Q: The target is the bacterial XisI protein: MDKLAKYRQLVKNILSEYTQYKPTCNDLEIQAIFDEQKEHYQVVTFGWEGEKYVHYCLIHIDLKSDKIWIQWNMTEQDIAEDLVRLGVPKKDIVIGFHPPILRQLTDYAVG

The starting antibody Fv, numbered sequentially along each chain, is: VH: QVQLQESGAEVMKPGASVKISCKATGYTNRKLLLEWMKQRPGGGLEYIGEIWLYFGLVYYNEKFKGKATFTADTSSNTAYMQLSSLTSEDSAVYYCARREGRGTYWGQGTTLTVSS VL: DIELTQSPATLSVTPGDSVSLSCRASQSVEMFLHWYQQKSHEPPRLLIKYADELLSGIPSRFSGSGSGTDFTLSINSVETEDFGMYFCGQRRFLRSTFGGGTKLEIK

This is the structural model for those sequences.
Amino acid sequence: MDKLAKYRQLVKNILSEYTQYKPTCNDLEIQAIFDEQKEHYQVVTFGWEGEKYVHYCLIHIDLKSDKIWIQWNMTEQDIAEDLVRLGVPKKDIVIGFHPPILRQLTDYAVG
Amino acid sequence: QVQLQESGAEVMKPGASVKISCKATGYTNRKLLLEWMKQRPGGGLEYIGEIWLYFGLVYYNEKFKGKATFTADTSSNTAYMQLSSLTSEDSAVYYCARREGRGTYWGQGTTLTVSS
Amino acid sequence: DIELTQSPATLSVTPGDSVSLSCRASQSVEMFLHWYQQKSHEPPRLLIKYADELLSGIPSRFSGSGSGTDFTLSINSVETEDFGMYFCGQRRFLRSTFGGGTKLEIK
Repeated sequence: MDKLAKYRQLVKNILSEYTQYKPTCNDLEIQAIFDEQKEHYQVVTFGWEGEKYVHYCLIHIDLKSDKIWIQWNMTEQDIAEDLVRLGVPKKDIVIGFHPPILRQLTDYAVG
Repeated sequence: QVQLQESGAEVMKPGASVKISCKATGYTNRKLLLEWMKQRPGGGLEYIGEIWLYFGLVYYNEKFKGKATFTADTSSNTAYMQLSSLTSEDSAVYYCARREGRGTYWGQGTTLTVSS
Repeated sequence: DIELTQSPATLSVTPGDSVSLSCRASQSVEMFLHWYQQKSHEPPRLLIKYADELLSGIPSRFSGSGSGTDFTLSINSVETEDFGMYFCGQRRFLRSTFGGGTKLEIK
């Protein structure tokens, strides 16, 4: 299995775990949305919360430039550190939701 | 920096229901995920389940489905766990806990005693 | 569920002794194993996360090691404040599980 295929499987495994959550009301959903052709991976929750329609992206990860880009994370999970503990080099991980100028202050990739 | 305050000890009769609260204070946001655990006297810890306070998402350990029900009041940053149809086996200390990464930070616990 | 087995159940020592506590998982949890200390009438306190990362404010006499299925908590030169219960816990998967505990008591 090549590096990118391994990264894809790791990302899919991490995100798929979130589909085990159930909404507290029947009108909400949680979905894992995987576009493997363009390498976009998301977990979203959405629907009616009483009289309010809501739509939240919980996690958005892209595979691009042979690296894992964490574009959004509304969870308590430190996904970057978990990926490192699963064998991904820090230089193959980009914290996309950090301002580009601040990425230089860590061991993660800048882009 | 997030601190958890649980409701006080409860003494209940068999067959009743009880609602235990866990209020989060400090620096909080929409990421807040609270876990619930049970510890019987002299026993180990059991995971009951968890709630995303602001997203309204829950997960229950299959063992506790039908026994425990989670709700939340986002305006007060408070999670609730209701335990139904109480028996003496429900007598325990119940902890709420906040996750940070995959580590867990615990509240002070709520002692529940179920006796006739 | 991932079963965690702690040994020994009780460890009787004199202050100043060095000890090791074992935790074995029924299947690999990689590095996602954490150690907690619980003193009488208190909630558990997280000591070590991710098998070997010591939390800020925890004395350096505590250390952790291991990965996969076999994990060790070590206390170098036990102090009187260290007596109590020690639990391992895992969250490799959504459903957290905990070991039965090791009681560290004065000899």

A: All structures and binding outcomes here are computed from modelled interfaces, not measured.

Q: Rank heavy E50I against the starting design: which is predicted to bind more strongly?

A: The starting design, which remains the incumbent. Heavy E50, in CDR-H2, lies against target Y21 and hydrogen-bonds to it. Isoleucine keeps the contact but cannot make that bond, which probably explains the drop.

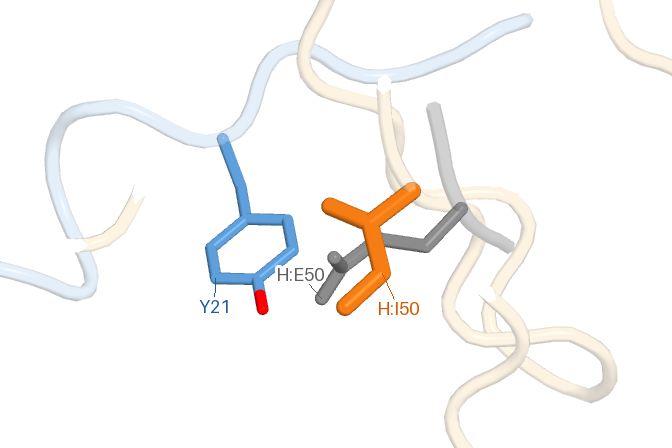
Heavy E50I beside target Y21, with the old side chain gray, the new one orange and target residues blue. These views use one predicted model apiece and draw its polar contacts as dashes; the text counts only contacts that most of the models share.

Q: Is binding preserved with heavy Y54F?

A: Preserved and improved, by prediction, so this becomes the incumbent. The CDR-H2 tyrosine only grazes target E49, whereas phenylalanine rests against target Y56. Shedding the hydroxyl may let the ring settle there, although heavy R30 loses its hydrogen bond to that same tyrosine.

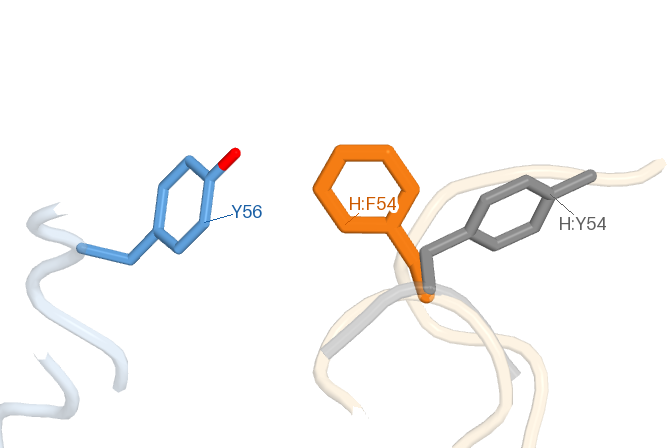
Heavy Y54F with target Y56.

Q: Briefly: heavy N29S+T104S and binding?

A: A predicted improvement, and both swaps carry forward. Neither position, in CDR-H1 and CDR-H3 respectively, touches the target steadily before or after. Heavy Y27 gains a hydrogen bond to target E76 while heavy G101 loses its backbone bond there. The effect may be indirect, through loop shape, and neither swap can be credited alone.

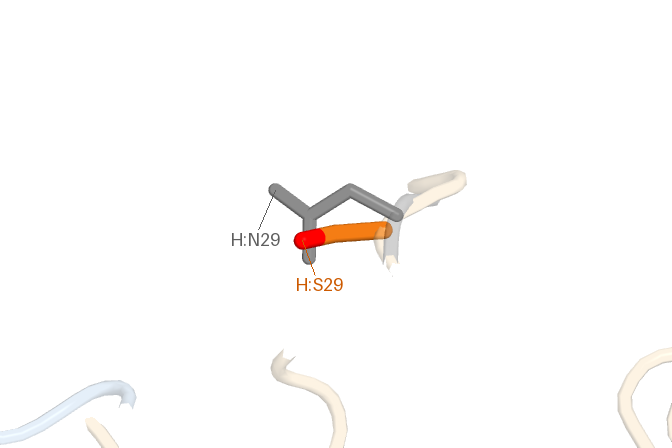
Heavy N29S, with no target residue near enough to draw.

Q: Is heavy F54M + light F93P expected to strengthen binding?

A: No, it is predicted to weaken it greatly. Methionine gives up the ring's contact with target Y56. Proline, in CDR-L3, gains contact with target E17 and Y18, but nearby light L94 loses its backbone hydrogen bond to target E17. The lost ring or a stiffened loop could be responsible.

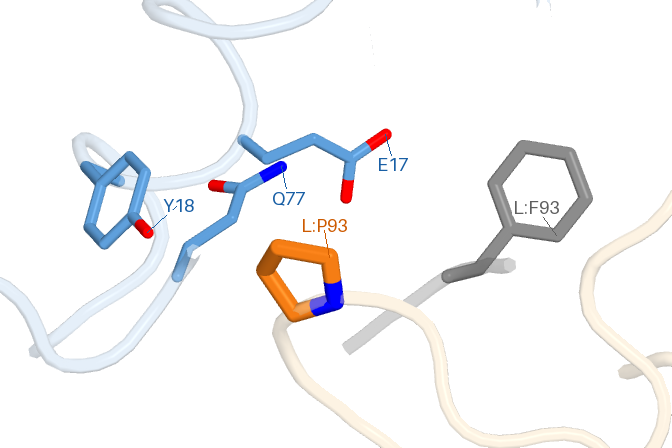
Light F93P with target E17, Y18 and Q77, the old binder overlaid on the new pose.

Q: How does heavy Y59L + light F93N rank against the incumbent?

A: They look equivalent in the predictions, so the incumbent stays. Leucine meets target Q20 and Y21 as the CDR-H2 tyrosine does, and asparagine skims target E17 as the phenylalanine does. Neither ring seems essential.

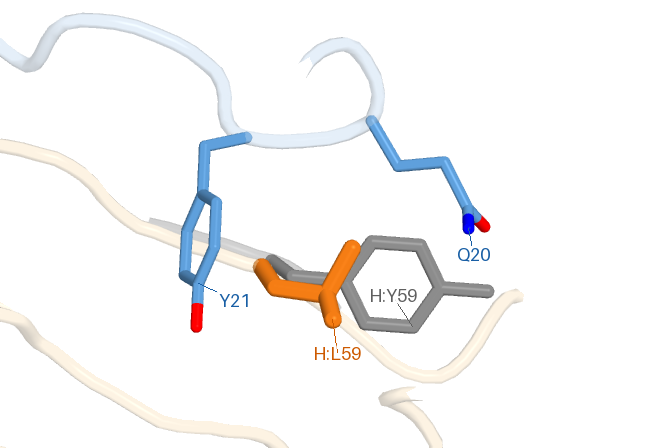
Heavy Y59L with target Q20 and Y21.

Q: Does binding survive heavy F54I + light L94M?

A: It is predicted to fall sharply. Methionine adds contact with target E17 and Y18 but lacks the leucine's backbone bond to target E17. Isoleucine loses hold of target Y56. Both nonaromatic replacements of heavy F54 lose that contact, suggesting a ring fits best, though each comes with another swap.

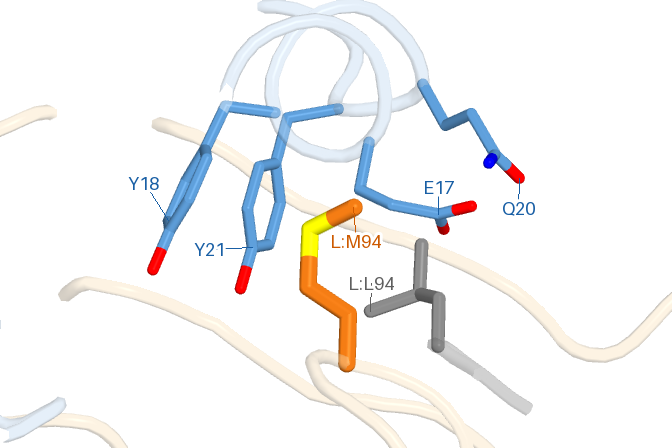
Light L94M with target E17, Y18, Q20 and Y21.

Q: What does heavy L32N do to binding?

A: It severely impairs predicted binding. Either side chain only brushes target E76, so direct contact explains little. Heavy Y27 loses its bond to target E76, heavy L33 leaves target Y21, and light E53 comes near the like-charged target E81. The leucine may support the shape of CDR-H1.

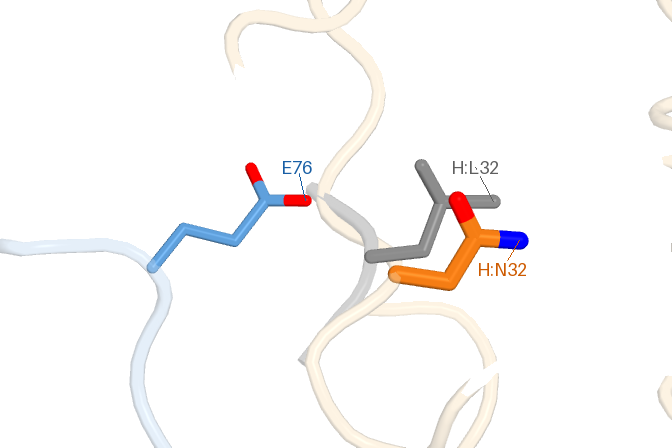
Heavy L32N with target E76.

Q: Should heavy L57N + light L94I strengthen binding?

A: No, a large loss is expected. Heavy L57, in CDR-H2, covers target Y21, P23 and I30, a largely nonpolar patch where polar asparagine retains only I30. Isoleucine still meets target Q20 and Y21, but the backbone bond to target E17 goes. Either change could contribute.

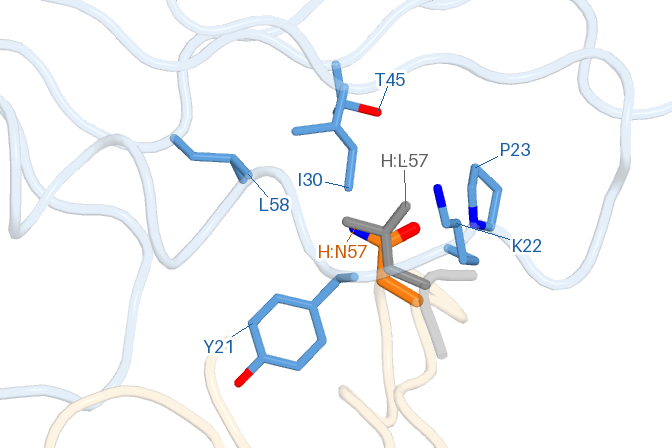
Heavy L57N with target Y21, K22, P23, I30, T45 and L58.

Q: Which ranks higher, light F32L+L94S or the incumbent?

A: The incumbent, by a wide predicted margin. Light F32, in CDR-L1, spans target D82, R85 and L86 along a helix, while leucine reaches only R85. Serine keeps target Y21 but loses Q20 and the bond to E17. Both smaller side chains plausibly leave too much surface uncovered.

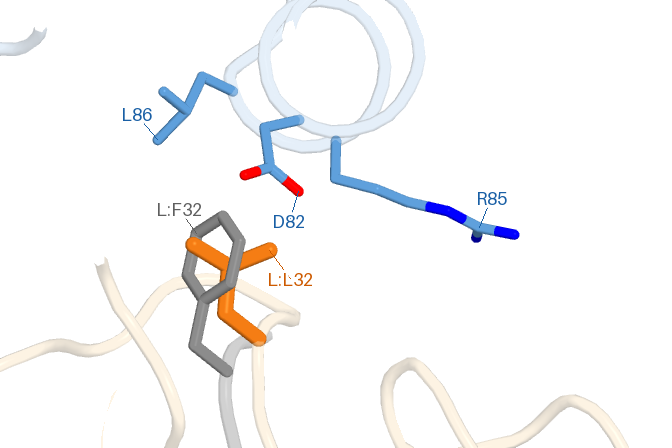
Light F32L with target D82, R85 and L86.

Q: Is binding preserved with heavy W52M+E100R?

A: Preserved and improved in the model, making a new incumbent. Methionine keeps the tryptophan's contacts with target Y18, Y21 and L58, losing T75. In CDR-H3, arginine replaces a glutamate lying against the acidic target E76, and also reaches target Q77. Heavy K31 and L33 gain hydrogen bonds to target N73 and E76 respectively. Relief of charge repulsion is plausible, but the swaps are not tested separately.

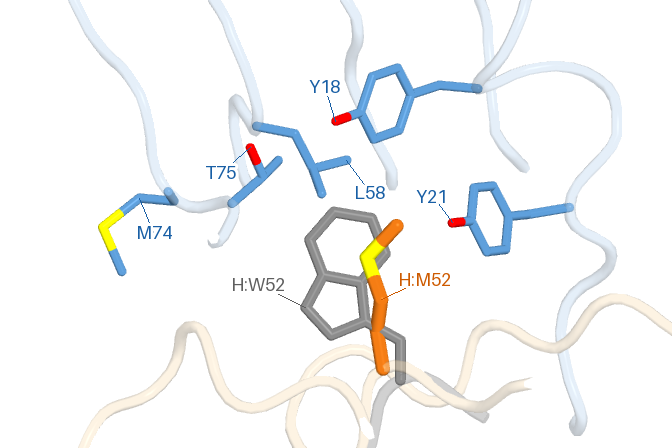
Heavy W52M with target Y18, Y21, L58, M74 and T75.

Q: Briefly: heavy R98N and binding?

A: No predicted effect, and the swap is not kept. The CDR-H3 arginine's salt bridge with target E76 becomes a hydrogen bond from asparagine. A neutral polar partner seems sufficient here, perhaps because heavy R100 supplies positive charge nearby.

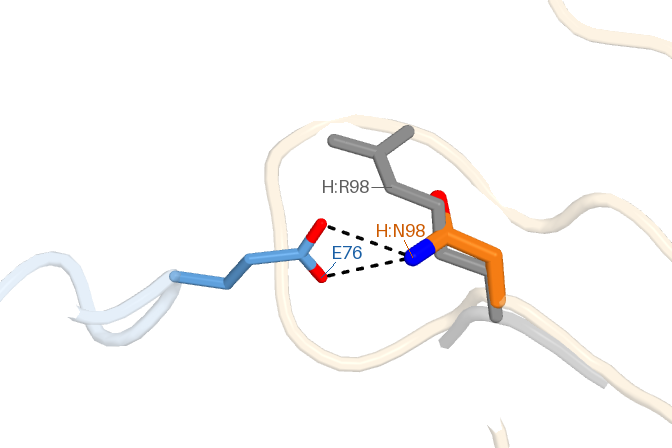
Heavy R98N with target E76.

Q: Is heavy K31N+F55L expected to strengthen binding?

A: No, the model suggests it weakens it substantially. Asparagine stays against target M74, T75 and E76, but loses the CDR-H1 lysine's charge and its bond to the backbone of target N73. Leucine misses target L58, which the phenylalanine reaches, and neighbouring heavy F54 leaves target Y56. A loosened hydrophobic cluster may be part of the cost.

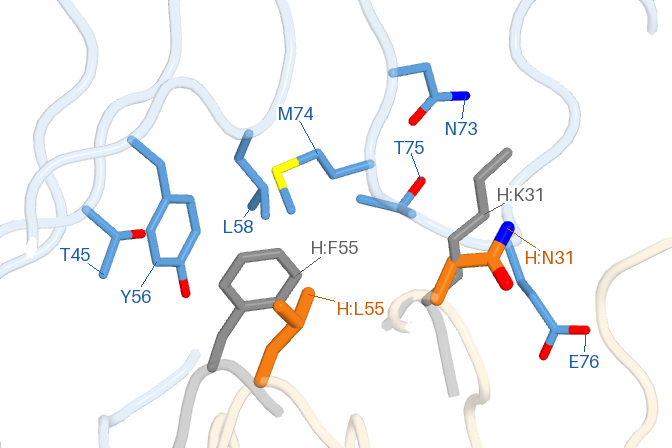
Heavy K31N+F55L with target T45, Y56, L58, N73, M74, T75 and E76.

Q: How does heavy F55Y rank against the incumbent?

A: Their predicted binding is about equal, so the incumbent stands. Tyrosine keeps target Y56 and L58, adds T45 and hydrogen-bonds to the backbone of M74. Heavy K31 and light L94 lose their hydrogen bonds, possibly cancelling that gain.

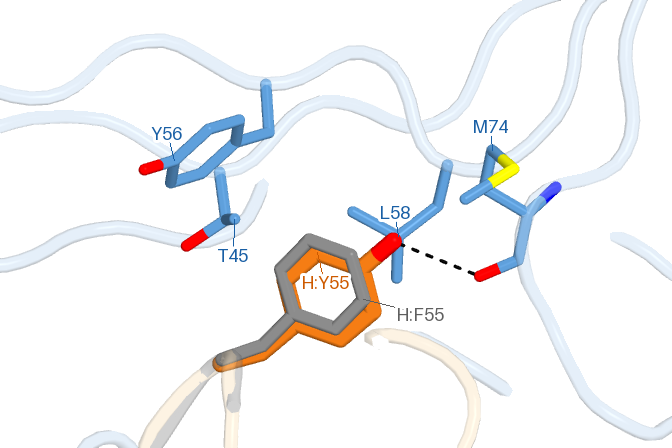
Heavy F55Y with target T45, Y56, L58 and M74.

Q: Does binding hold up with heavy R30W+L57H?

A: No, it is predicted to weaken. Tryptophan touches target M74 just as the CDR-H1 arginine does. Histidine keeps the leucine's contacts and adds a hydrogen bond to target T45. The contacts do not explain the loss, though burying a polar ring could carry a cost.

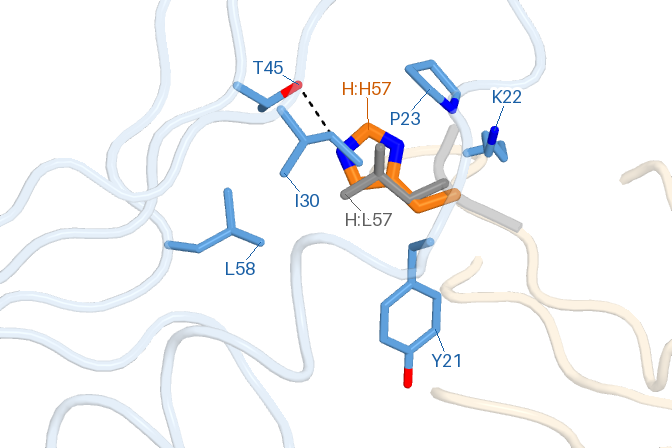
Heavy L57H with target Y21, K22, P23, I30, T45 and L58.

Q: What is the effect of heavy L32F + light F93T?

A: It impairs predicted binding. Old and new residues alike only skim target E76 and E17 respectively, so the contacts offer no explanation. Given the earlier heavy L32N result, a poorer fit within CDR-H1 is one possibility.

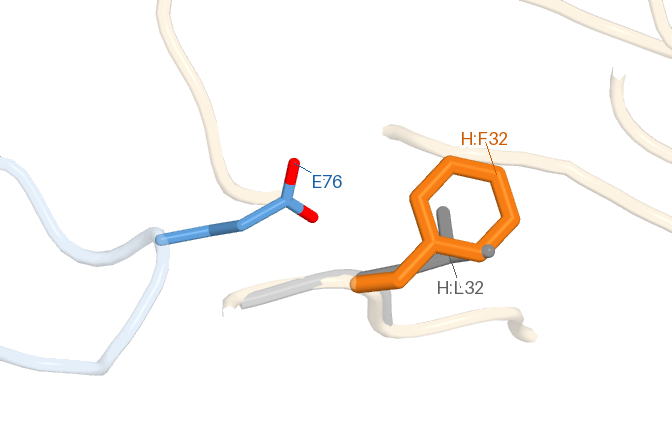
Heavy L32F with target E76.

Q: Is heavy L32T + light F32K predicted to bind more strongly?

A: No, weaker binding is expected. Threonine, like leucine, hardly meets target E76. Lysine loses the ring's contact with target D82, R85 and L86, and forms no steady salt bridge with D82. That helix may prefer a broad, flat partner, but the heavy swap could also contribute.

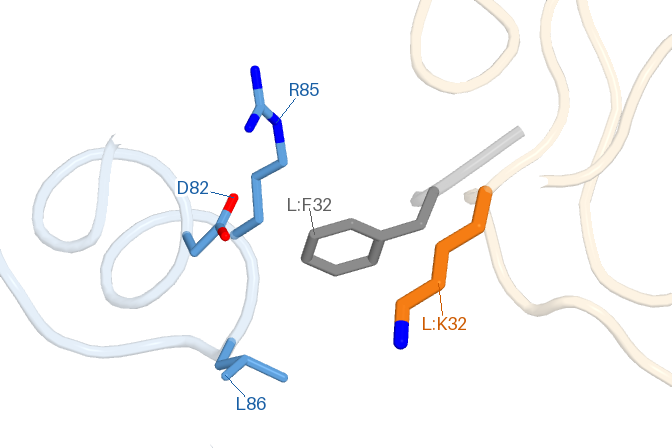
Light F32K with target D82, R85 and L86.

Q: Rank heavy L57A+R100Y against the incumbent.

A: The incumbent is predicted to bind more strongly. Alanine only grazes the patch of target Y21, P23 and I30 that leucine covers. Tyrosine removes the positive charge beside target E76, scarcely touches it and loses target Q77. Heavy R102 gains a salt bridge with target D82, apparently too little to compensate.

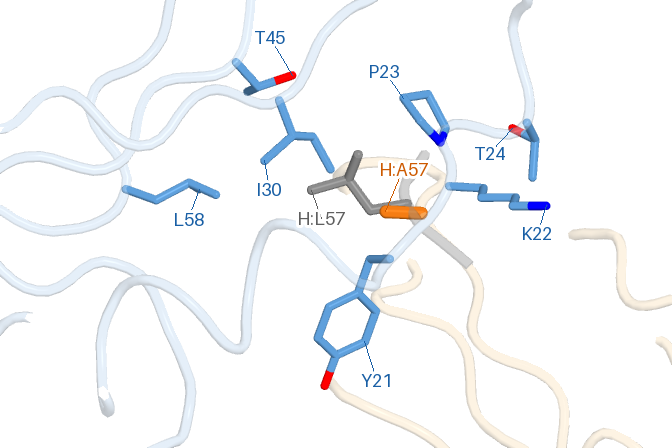
Heavy L57A with target Y21, K22, P23, T24, I30, T45 and L58.

Q: Which design is best overall?

A: The one carrying heavy N29S+W52M+Y54F+E100R+T104S, with the light chain unchanged. Its interface is confidently modelled, and it is predicted to bind far better than the start.

Its sequence is: VH: QVQLQESGAEVMKPGASVKISCKATGYTSRKLLLEWMKQRPGGGLEYIGEIMLFFGLVYYNEKFKGKATFTADTSSNTAYMQLSSLTSEDSAVYYCARRRGRGSYWGQGTTLTVSS VL: DIELTQSPATLSVTPGDSVSLSCRASQSVEMFLHWYQQKSHEPPRLLIKYADELLSGIPSRFSGSGSGTDFTLSINSVETEDFGMYFCGQRRFLRSTFGGGTKLEIK

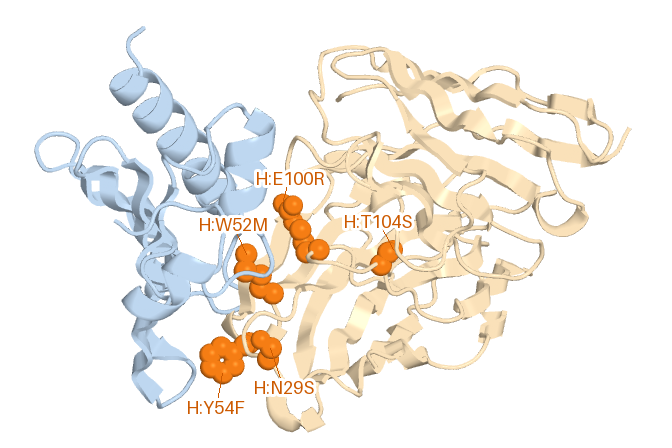
The final complex, with the target pale blue, the binder pale orange and side chains that differ from the start as orange spheres.

Q: What does this target want from a binder?

A: The predictions favor a largely hydrophobic CDR-H2: phenylalanine at heavy 54 against target Y56, an aromatic ring at heavy 55 reaching target L58, and leucine at heavy 57 over target Y21, P23 and I30. Methionine serves at heavy 52. Heavy E50 supplies a hydrogen bond to target Y21, while heavy G56 and V58 make backbone bonds with target T24 and K22.

Around target E76, they favor positive or hydrogen-bonding partners, including heavy Y27, K31, R100 and either arginine or asparagine at heavy 98. On the light chain, they favor the F32 ring across the target's D82 to L86 stretch, and L94 against target Q20 and Y21. Light E53 pairs with target R85, though it is never varied.

The changes to avoid, on these predictions, are removing the hydrogen bond at heavy 50 and replacing heavy L32, despite its slight contact. With less certainty, because the evidence comes from paired swaps, they also argue against an acid at heavy 100, small or polar residues at heavy 57, replacing light L94, and giving up the rings at heavy 54, heavy 55 or light 32.